Tuning a minibinder against a bacterial glycosyltransferase

The target, an Oxalobacteraceae glycosyltransferase involved in cell wall biosynthesis: MNPIDPSRPAPLVSVVVPTYNRGHCISACIDSALAQTMGDIEIIIVDDYSSDDTAERVAAYADPRVQYVAQLSNQGGAAARNVGIRRARGEYVAFLDSDDLWLPEKLEKQIAGMRAADCGLSYTWLRCVDDDGNETMLIHPEVEGECYQRMLVSNFIGSFSNLVVRRDLLLLENGLDENFRSCQDWDLLIRLCRRARVHCQREYLVLYLQSVTDKVRISTNPRSVVQGHRRILAKFAAEYAALPAPVRRQAYEVFMALFAHSGSIGDALNMGWKRVGSGAGPMELGRCAHLIARASRRKLGQQLATRRFA

The starting binder, 68 residues long: SKELKRLIQFVFYLLYFFAYEGIPFEEIIELIIKFYPDEKLKKFLKKNEKFLRKLYKKFKKKFKKIKK

Folding the sequences together gives this model.
Amino acid sequence: MNPIDPSRPAPLVSVVVPTYNRGHCISACIDSALAQTMGDIEIIIVDDYSSDDTAERVAAYADPRVQYVAQLSNQGGAAARNVGIRRARGEYVAFLDSDDLWLPEKLEKQIAGMRAADCGLSYTWLRCVDDDGNETMLIHPEVEGECYQRMLVSNFIGSFSNLVVRRDLLLLENGLDENFRSCQDWDLLIRLCRRARVHCQREYLVLYLQSVTDKVRISTNPRSVVQGHRRILAKFAAEYAALPAPVRRQAYEVFMALFAHSGSIGDALNMGWKRVGSGAGPMELGRCAHLIARASRRKLGQQLATRRFA
Amino acid sequence: SKELKRLIQFVFYLLYFFAYEGIPFEEIIELIIKFYPDEKLKKFLKKNEKFLRKLYKKFKKKFKKIKK
């Protein structure tokens, strides 16, 4: 472990890289951070108890900006990011997932935009690519400024790798809530958007690798996704209740669609009732009922297929 | 009340679309009772079960013809 040298001046940006079994891609990730036109950085790799060659790959870097911290057990992405936040010395913290890449001007442009617009956080656009480098999706929202109510509706930012945040805001919020196994980014973003304005850098400065062979991502587990969304609703129940009725209905519609798609019919129905209580009109009620019925049919069909082959 | 009327309207839409999807009436009622805490709506469902079942059967008959 390379402890922070207190004689080094604090960098402008602390790059926090949580990693777990990413020896096959961690070098490209680190290289993209080192190649930033914003050179006044530290890169804090927090290894969440990898069993592959991740540690050896990181140890190969002689650049003094690269730091490595190993967890004593697998504690998850939120805990790993919190280790990085606590070690960070920069005015800004930028997150970078170990399987993502940054384009060279990402940090420079986002920080310049944050300063010009007096924003406490910034995000940029994300280009999703497959193993062959083919574009599979573009994520390019244009939401910025006072985003608190909009963030309660849905997480429009999409990835930690897009995000640059003032360190003082992360400290005020005590980092990530480690009770989240999914939606940990959304929870943080809701709390940050309450405190600060959001800058959007309207360029694709992040490459997100969607490997078809990586089947263990927690974001594809319907049970984990449902549990995270239940936790958001419970944690921010008062905040949702305080939203203006049209915005509250929109938020519950987003939750309802998510629960229905994930096969959680009871949660979807609860969102329908909450939309009624928020003044939903006849057409909205019809659409809610239709969505719930379709999801119920899909779930019934899946259950019958499973019973036939069990 | 006005909210109760809209809750009942939502139940009618659920019956309509569940009948369209072929989901049994009992599963609809069980789902609503399990996940909805409003006692006035529960009283309405219990008092009107025969009517609601007849309505569901009318929808189901209608959709058998259309789906063929």
């Amino acid at each position: 472990m390379n402890p922070i040298d207190p004689s080094r001046p604090a960098p402008l940006v602390s790059v926090v890289v949580p990693t777990y079994n990413r020896g096959h891609c961690i070098s490209a990730c680190i290289d993209s951070a080192l190649a930033q036109t914003m050179g006044d950085i530290e890169i804090i790799i927090v290894d969440d108890y990898s069993s592959d060659d991740t540690a050896e790959r990181v140890a190969a870097y002689a650049d003094p900006r690269v730091q490595y911290v190993a967890q004593l057990s697998n504690q998850g992405g939120a805990a790993a990011r919190n280790v990085g936040i606590r070690r960070a010395r920069g005015e800004y913290v930028a997150f970078l997932d170990s399987d993502d890449l940054w384009l060279p001007e990402k940090l420079e442009k986002q920080i310049a935009g944050m300063r010009a617009a007096d924003c406490g956080l910034s995000y940029t656009w994300l280009r999703c690519v497959d193993d062959d480098g083919n574009e599979t999706m573009l994520i390019h929202p244009e939401v910025e400024g006072e985003c608190y109510q909009r963030m309660l509706v849905s997480n429009f930012i999409g990835s930690f790798s897009n995000l640059v945040v003032r360190r003082d805001l992360l400290l005020l919020e005590n980092g990530l809530d480690e009770n989240f196994r999914s939606c940990q980014d959304w929870d943080l973003l809701i709390r940050l958007c309450r405190r600060a304005r959001v800058h959007c850098q309207r360029e694709y400065l992040v490459l997100y690798l969607q490997s078809v062979t990586d089947k263990v991502r927690i974001s594809t587990n319907p049970r984990s996704v449902v549990q995270g969304h239940r936790r958001i609703l419970a944690k921010f129940a008062a905040e949702y209740a305080a939203l203006p009725a049209p915005v509250r209905r929109q938020a519950y519609e987003v939750f309802m669609a998510l629960f229905a798609h994930s096969g959680s019919i009871g949660d979807a129905l609860n969102m329908g009732w909450k939309r009624v209580g928020s003044g939903a009109g006849p057409m909205e009620l019809g659409r809610c009922a239709h969505l719930i019925a379709r999801a119920s049919r899909r779930k019934l069909g899946q259950q019958l297929a499973t019973r036939r082959f069990a | 009340s006005k909210e109760l009327k809209r809750l009942i309207q939502f139940v009618f839409y659920l019956l309509y679309f569940f009948a369209y999807e072929g989901i049994p009436f009992e599963e609809i009622i069980e789902l609503i009772i399990k996940f909805y805490p409003d006692e006035k709506l529960k009283k309405f469902l219990k008092k009107n079960e025969k009517f609601l079942r007849k309505l569901y059967k009318k929808f189901k008959k209608k959709f058998k013809k259309i789906k063929k």

The site is two target helices, roughly Ile265 to Gly277 and Pro282 to Leu300, joined by a short loop. The binder lays its first helix across both, while its second helix and nearby residues reach the Leu269 and Trp273 side. All structures and binding changes here are computed, and none has been measured. Each candidate is compared with the parent sequence, the best design so far.

We begin with Glu3Leu + Tyr36Met. The binder's Glu3 grazes target Val276 and Gly277, and its loop residue Tyr36 rests on Trp273. With this pair in place, the binder is predicted to outbind the starting design. Leu3 settles against Val276, Met36 keeps the Trp273 contact, and binder Val11 and Leu14 now reach that ring too. Better nonpolar packing is a plausible reason, though neither substitution is tested alone. Both enter the parent sequence.

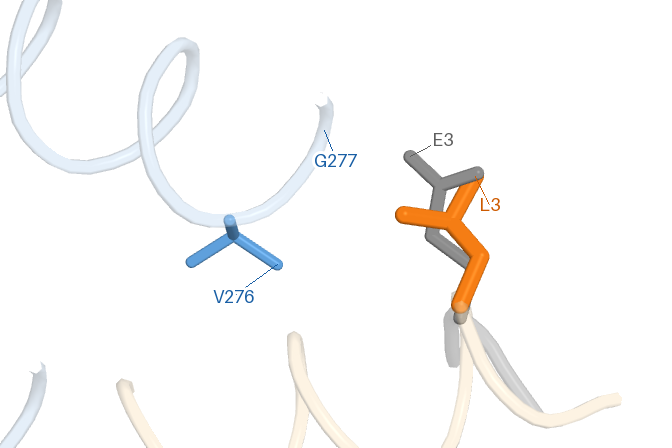
Glu3Leu beside Val276 and Gly277, with the old side chain gray, the new one orange and target residues blue. The close-ups each come from a single predicted structure, whose polar contacts are dashed; the discussion ignores those that don't recur across predictions.

Next comes Phe10Ile + Phe17Gln + Phe18Thr + Pro37Val. Phe10 nestles between the target helices, among Leu269, Gly272, Trp273, Val276, Leu285, Cys288 and Ala289. Phe17 covers target Gly286, Ala289 and His290, Phe18 meets Ile292, Ala293 and Ser296, and Pro37 touches Trp273. The set probably impairs binding severely. The binder has no reliable predicted placement, perhaps because so much aromatic surface goes at once.

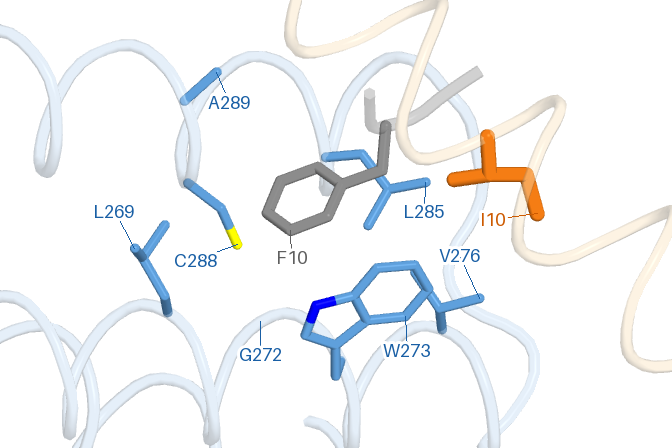
Phe10Ile with target residues including Leu269, Trp273, Leu285 and Ala289.

In Gln9Met + Phe10Leu + Tyr13His + Glu21Lys, Phe10 changes along with Gln9, which touches target Pro282, Tyr13, which lies over Leu285 and Gly286, and Glu21, which meets Ala293 and Arg294. Built from the parent sequence, this candidate is predicted to be much the weaker binder. Met9 and His13 keep their partners, but Leu10 only skims the pocket and Lys21 loses Arg294. Leucine may be too small to fill the space the ring occupied.

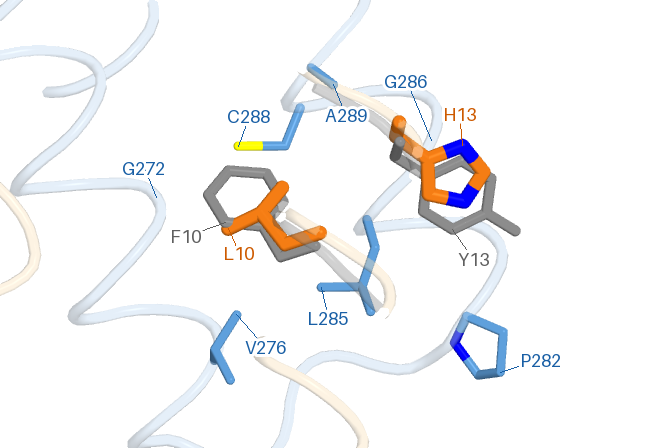
Phe10Leu and Tyr13His near target Val276, Leu285, Gly286 and Ala289.

Phe10Tyr + Phe35Gln alters the pocket residue and the second helix, where Phe35 lies against target Gly266 and Leu269 and makes a backbone hydrogen bond to Trp273. The prediction is a large loss of affinity. Both new residues keep the old partners, so the contacts do not explain it. Burying a hydroxyl or an amide against nonpolar surface could be costly.

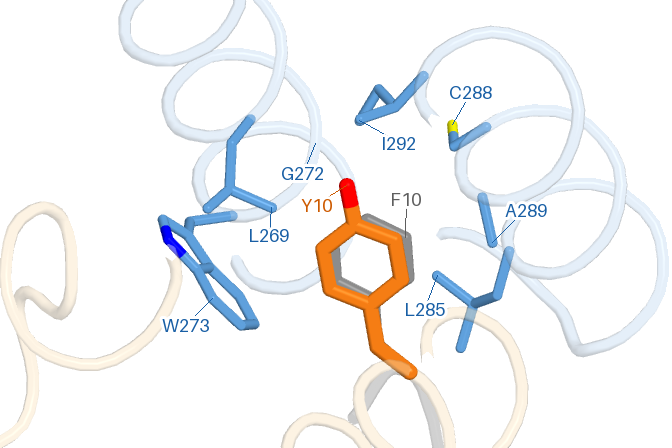
Phe10Tyr among target residues including Leu269, Trp273, Cys288 and Ile292.

Now take Arg6Met + Phe18Arg + Glu21Arg + Pro24Val. Arg6 hydrogen-bonds to the backbone of target Ala280 and touches Leu285, Phe18 and Glu21 flank Ala293, and Pro24 has no lasting contact. When you put these into the binder, predicted affinity falls steeply, and no dependable complex emerges. Methionine cannot donate that hydrogen bond, and the new arginines may be repelled by target Arg294 and Arg297.

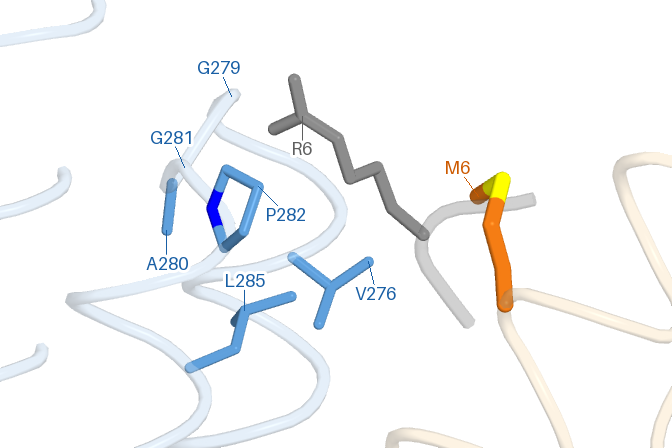
Arg6Met, laid onto the parent's pose, near target Val276, Ala280 and Leu285.

Leu3Phe + Arg6Lys + Leu14Ala + Phe35Tyr changes the residues facing target Val276, Ala280 and Gly266, plus Leu14, which touches Leu269, Trp273 and Ala289. With these in place, the binder is predicted to fall far short of the parent sequence. Phe3 spreads onto Trp273 and Tyr35's backbone bonds to Asn270, but Lys6 loses the hydrogen bond and Ala14 scarcely reaches Ala289. The unchanged Phe10 also loses part of its pocket, suggesting that its seating depends on its neighbors.

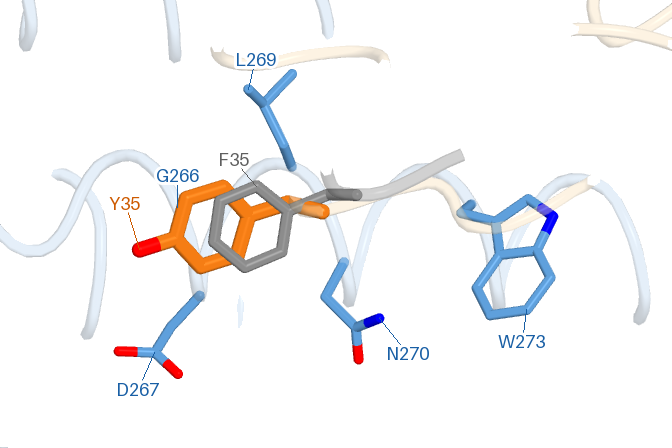
Phe35Tyr near target Gly266, Leu269, Asn270 and Trp273.

In Arg6His + Leu7Ile + Glu21Ile + Ile32Leu, Arg6 and Glu21 change alongside Leu7, which leans on target Trp273 and Val276, and Ile32, which also touches Trp273. The combination probably impairs binding. Leu32 holds its contact and Ile21 adds Arg297, but His6 and Ile7 only brush the target. The lost hydrogen bond at position 6 may matter, as may the missing acid beside the target's arginines.

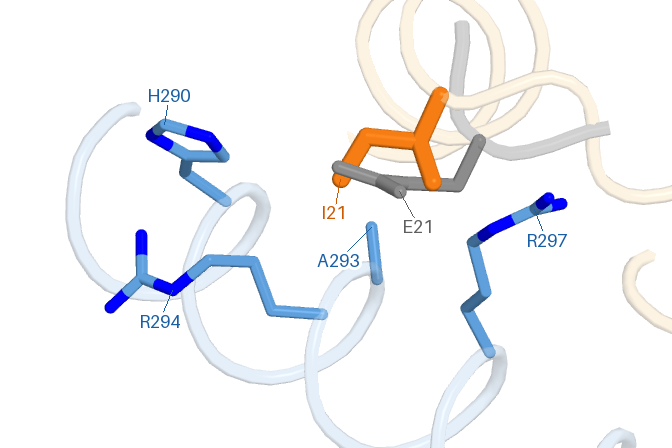
Glu21Ile beside target His290, Ala293, Arg294 and Arg297.

Phe10Asp + Tyr13Ile + Phe35Arg + Met36Leu replaces the pocket ring, the rings over target Gly286 and Gly266, and the methionine on Trp273. Relative to the parent sequence, this candidate is a far weaker binder in the prediction. Its position on the target is too uncertain to read contacts from. A charged aspartate in a nonpolar pocket is a likely contributor.

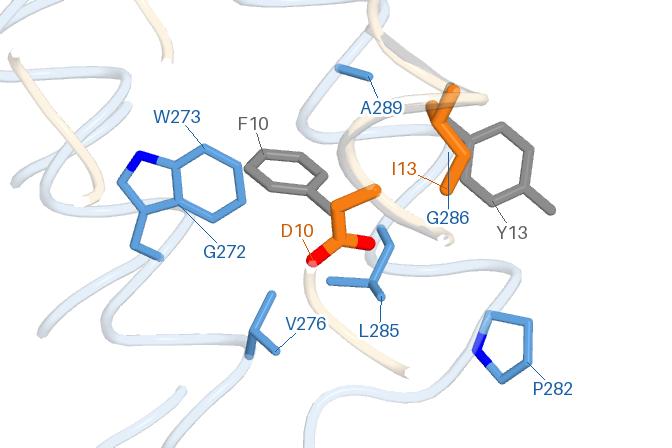
Phe10Asp and Tyr13Ile, laid onto the parent's pose, near target Trp273, Leu285, Gly286 and Ala289.

Consider Phe17Lys + Glu21Thr + Glu27Arg + Phe35Leu. Phe17 covers target Gly286 to His290, Glu21 meets Arg294, Glu27 just reaches Leu300, and Phe35 lies on Gly266 and Leu269. The result is a predicted loss of affinity. Leu35 keeps its partners, while Lys17 gives up Gly286 and Thr21 trades Arg294 for Arg297. The binder also becomes more positive, which may suit this arginine-bearing helix poorly.

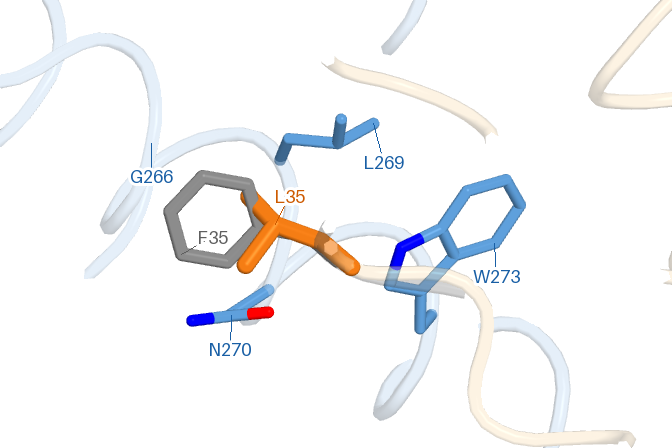
Phe35Leu near target Gly266, Leu269, Asn270 and Trp273.

Leu7Ile + Glu21Lys acts at opposite ends of the first helix, where Leu7 touches target Trp273 and Val276 and Glu21 touches Ala293 and Arg294. When you put this pair into the binder, modelled affinity falls. Ile7 makes only glancing contact, and binder Phe10, Val11 and Leu14 all lose Trp273. Lys21 sits close to the like-charged Arg297, so looser packing and repulsion may both contribute.

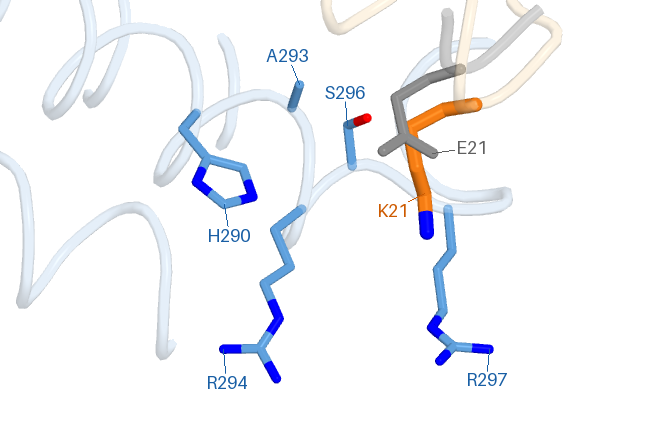
Glu21Lys near target Ala293, Arg294 and Arg297.

Phe17Leu + Met36Tyr changes the ring over target Gly286, Ala289 and His290, and swaps the methionine on Trp273 back to the starting residue. With both in place, the binder is predicted to underperform the parent sequence. Leu17 misses Gly286, and Tyr36 finds no stable partner. Glycine leaves a shallow hollow on a helix, which a flat ring may cover better than leucine does.

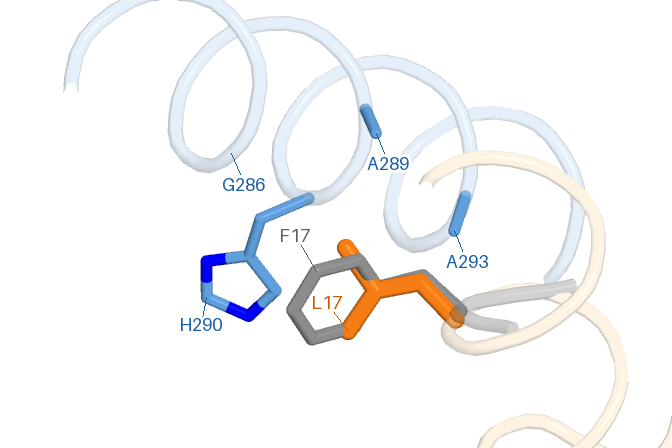
Phe17Leu with target Gly286, Ala289, His290 and Ala293.

Phe35Tyr + Glu49Arg pairs the ring on target Gly266 and Leu269 with a third-helix residue that has no regular target contact. The pair probably makes little difference to binding, and the parent sequence stays. Tyr35 keeps the same contacts and backbone hydrogen bond, while Arg49 remains uninvolved. Tyrosine seems tolerated here, so the earlier loss involving Phe35Tyr more likely came from the accompanying substitutions.

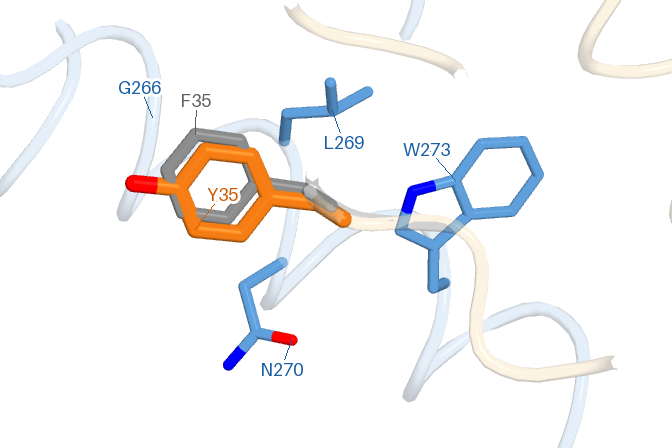
Phe35Tyr beside target Gly266, Leu269, Asn270 and Trp273.

In Leu7Glu + Phe18Ser + Ile23Phe + Met36Ala, Leu7 and Met36 start out against target Trp273, Phe18 against Ile292, Ala293 and Ser296, and the loop residue Ile23 against Ser296 and Arg297. Built from the parent sequence, this candidate is the stronger predicted binder, and all four substitutions carry forward. Glu7 still touches Trp273, while Ser18 and Ala36 contribute little contact. Phe23 extends to Leu300, Leu14 picks up Ile292, Glu21 hydrogen-bonds to His290, and Arg6 now bonds to the Val276 backbone. Shrinking position 18 may make room for the new ring, but no substitution can be credited alone.

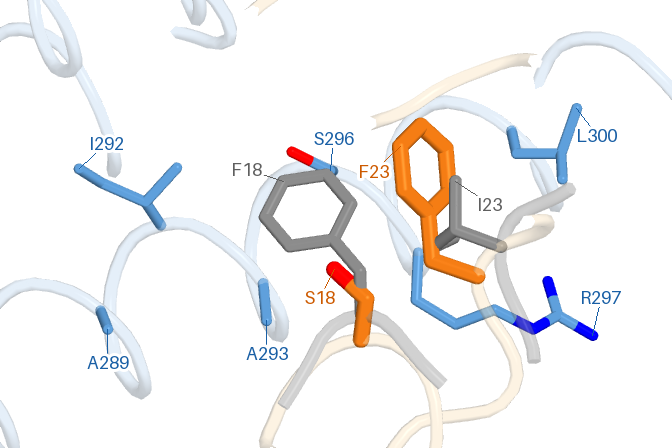
Ile23Phe and Phe18Ser near target Ile292, Ala293, Ser296, Arg297 and Leu300.

The new parent sequence receives Leu3Gln + Tyr13Asp + Pro37Asn + Leu41Pro. Leu3 now only grazes target Val276 and Gly277, Tyr13 covers Pro282, Leu285 and Gly286, and Pro37 and Leu41 touch Trp273. The computed outcome is a large affinity loss. Asp13 and Asn37 make only faint contact, and binder Ile32 loses Trp273. Aspartate probably covers the nonpolar patch poorly, and Pro41, though still touching Trp273, may distort the third helix.

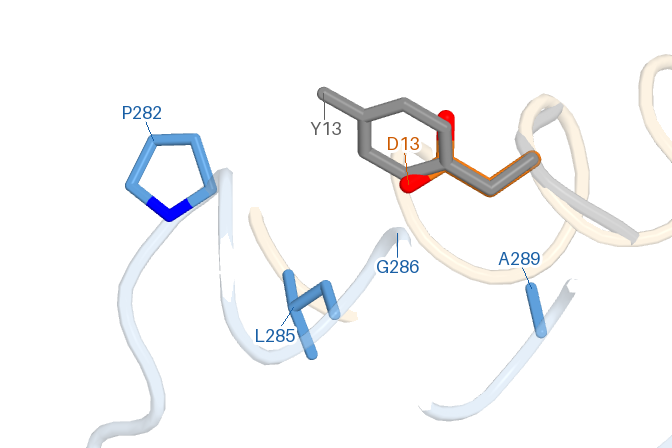
Tyr13Asp with target Pro282, Leu285, Gly286 and Ala289.

Leu3His + Tyr13Ser + Phe17Ile + Gly22Glu changes both rings over target Gly286, along with Leu3 near Gly277 and Gly22, which lightly touches Arg297. When you put these into the binder, predicted affinity drops sharply. His3 and Ser13 hardly engage, Ile17 shifts from Gly286 toward Ala293, and Glu22 finds no partner. Glu21 gains a salt bridge to Arg297 but loses His290. That bridge apparently cannot offset the lost packing.

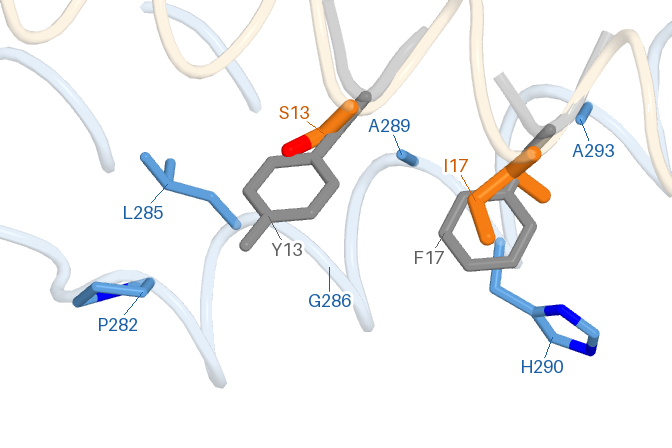
Phe17Ile and Tyr13Ser near target Leu285, Gly286, Ala289 and His290.

In Arg6Trp + Gln9Phe + Leu14Tyr + Phe35Leu, Arg6 starts out bonded to the target's Val276 backbone and Gln9 skims Pro282 and Leu285. Leu14 meets Leu269, Ala289 and Ile292, and Phe35 lies on Gly266 and Leu269. With this set in place, the binder is expected to underperform the parent sequence. Trp6 trades the hydrogen bond for contact with Pro282, Phe9 has no consistent partner, and Leu35 keeps its contacts. Tyr14 bonds to Ser296 but leaves Ala289. Extra bulk may not replace well-placed interactions.

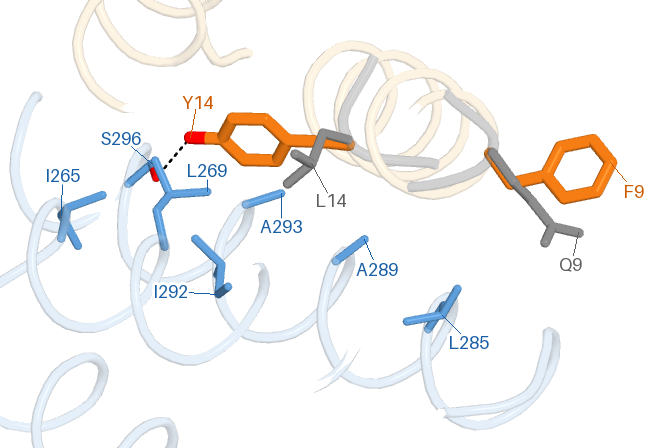
Leu14Tyr and Gln9Phe near target Leu269, Leu285, Ile292 and Ser296.

The best design overall carries Glu3Leu + Leu7Glu + Phe18Ser + Ile23Phe + Tyr36Ala. It is predicted to bind far better than the starting binder, with a confidently modelled interface.

Its sequence: SKLLKREIQFVFYLLYFSAYEGFPFEEIIELIIKFAPDEKLKKFLKKNEKFLRKLYKKFKKKFKKIKK

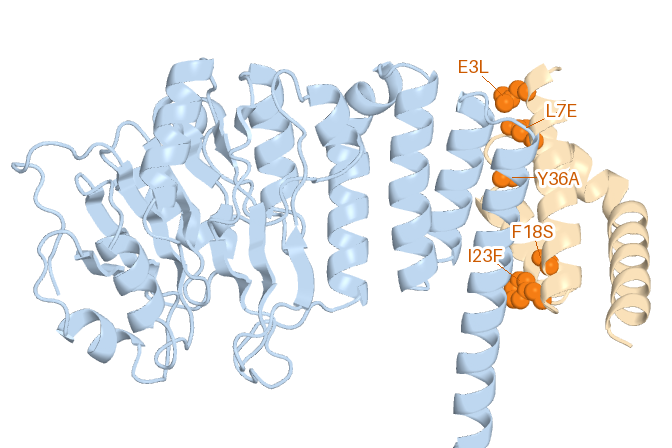
The final complex, with the target pale blue, the binder pale orange and side chains that differ from the start as orange spheres.

The predictions favor a nonpolar core on the binder's first helix: Phe10 between the target helices, Leu14 against Leu269, Ala289 and Ile292, and the rings of Tyr13 and Phe17 over Gly286. At either end, they favor Arg6 for a hydrogen bond to the target backbone and Glu21 beside target His290 and Arg294. Every candidate changing one of these fares worse, though always with other substitutions present.

Farther out, the predictions favor binder Phe23 reaching target Leu300, together with a small residue at 18. Position 35 accepts phenylalanine or tyrosine, and binder Ile32, Pro37 and Leu41 supply nonpolar contact with target Trp273, while positions 7 and 36 need not be large and hydrophobic. They disfavor shrinking the core side chains, putting polar groups in the Phe10 pocket, and bringing positive charge up to the target's Arg294 and Arg297.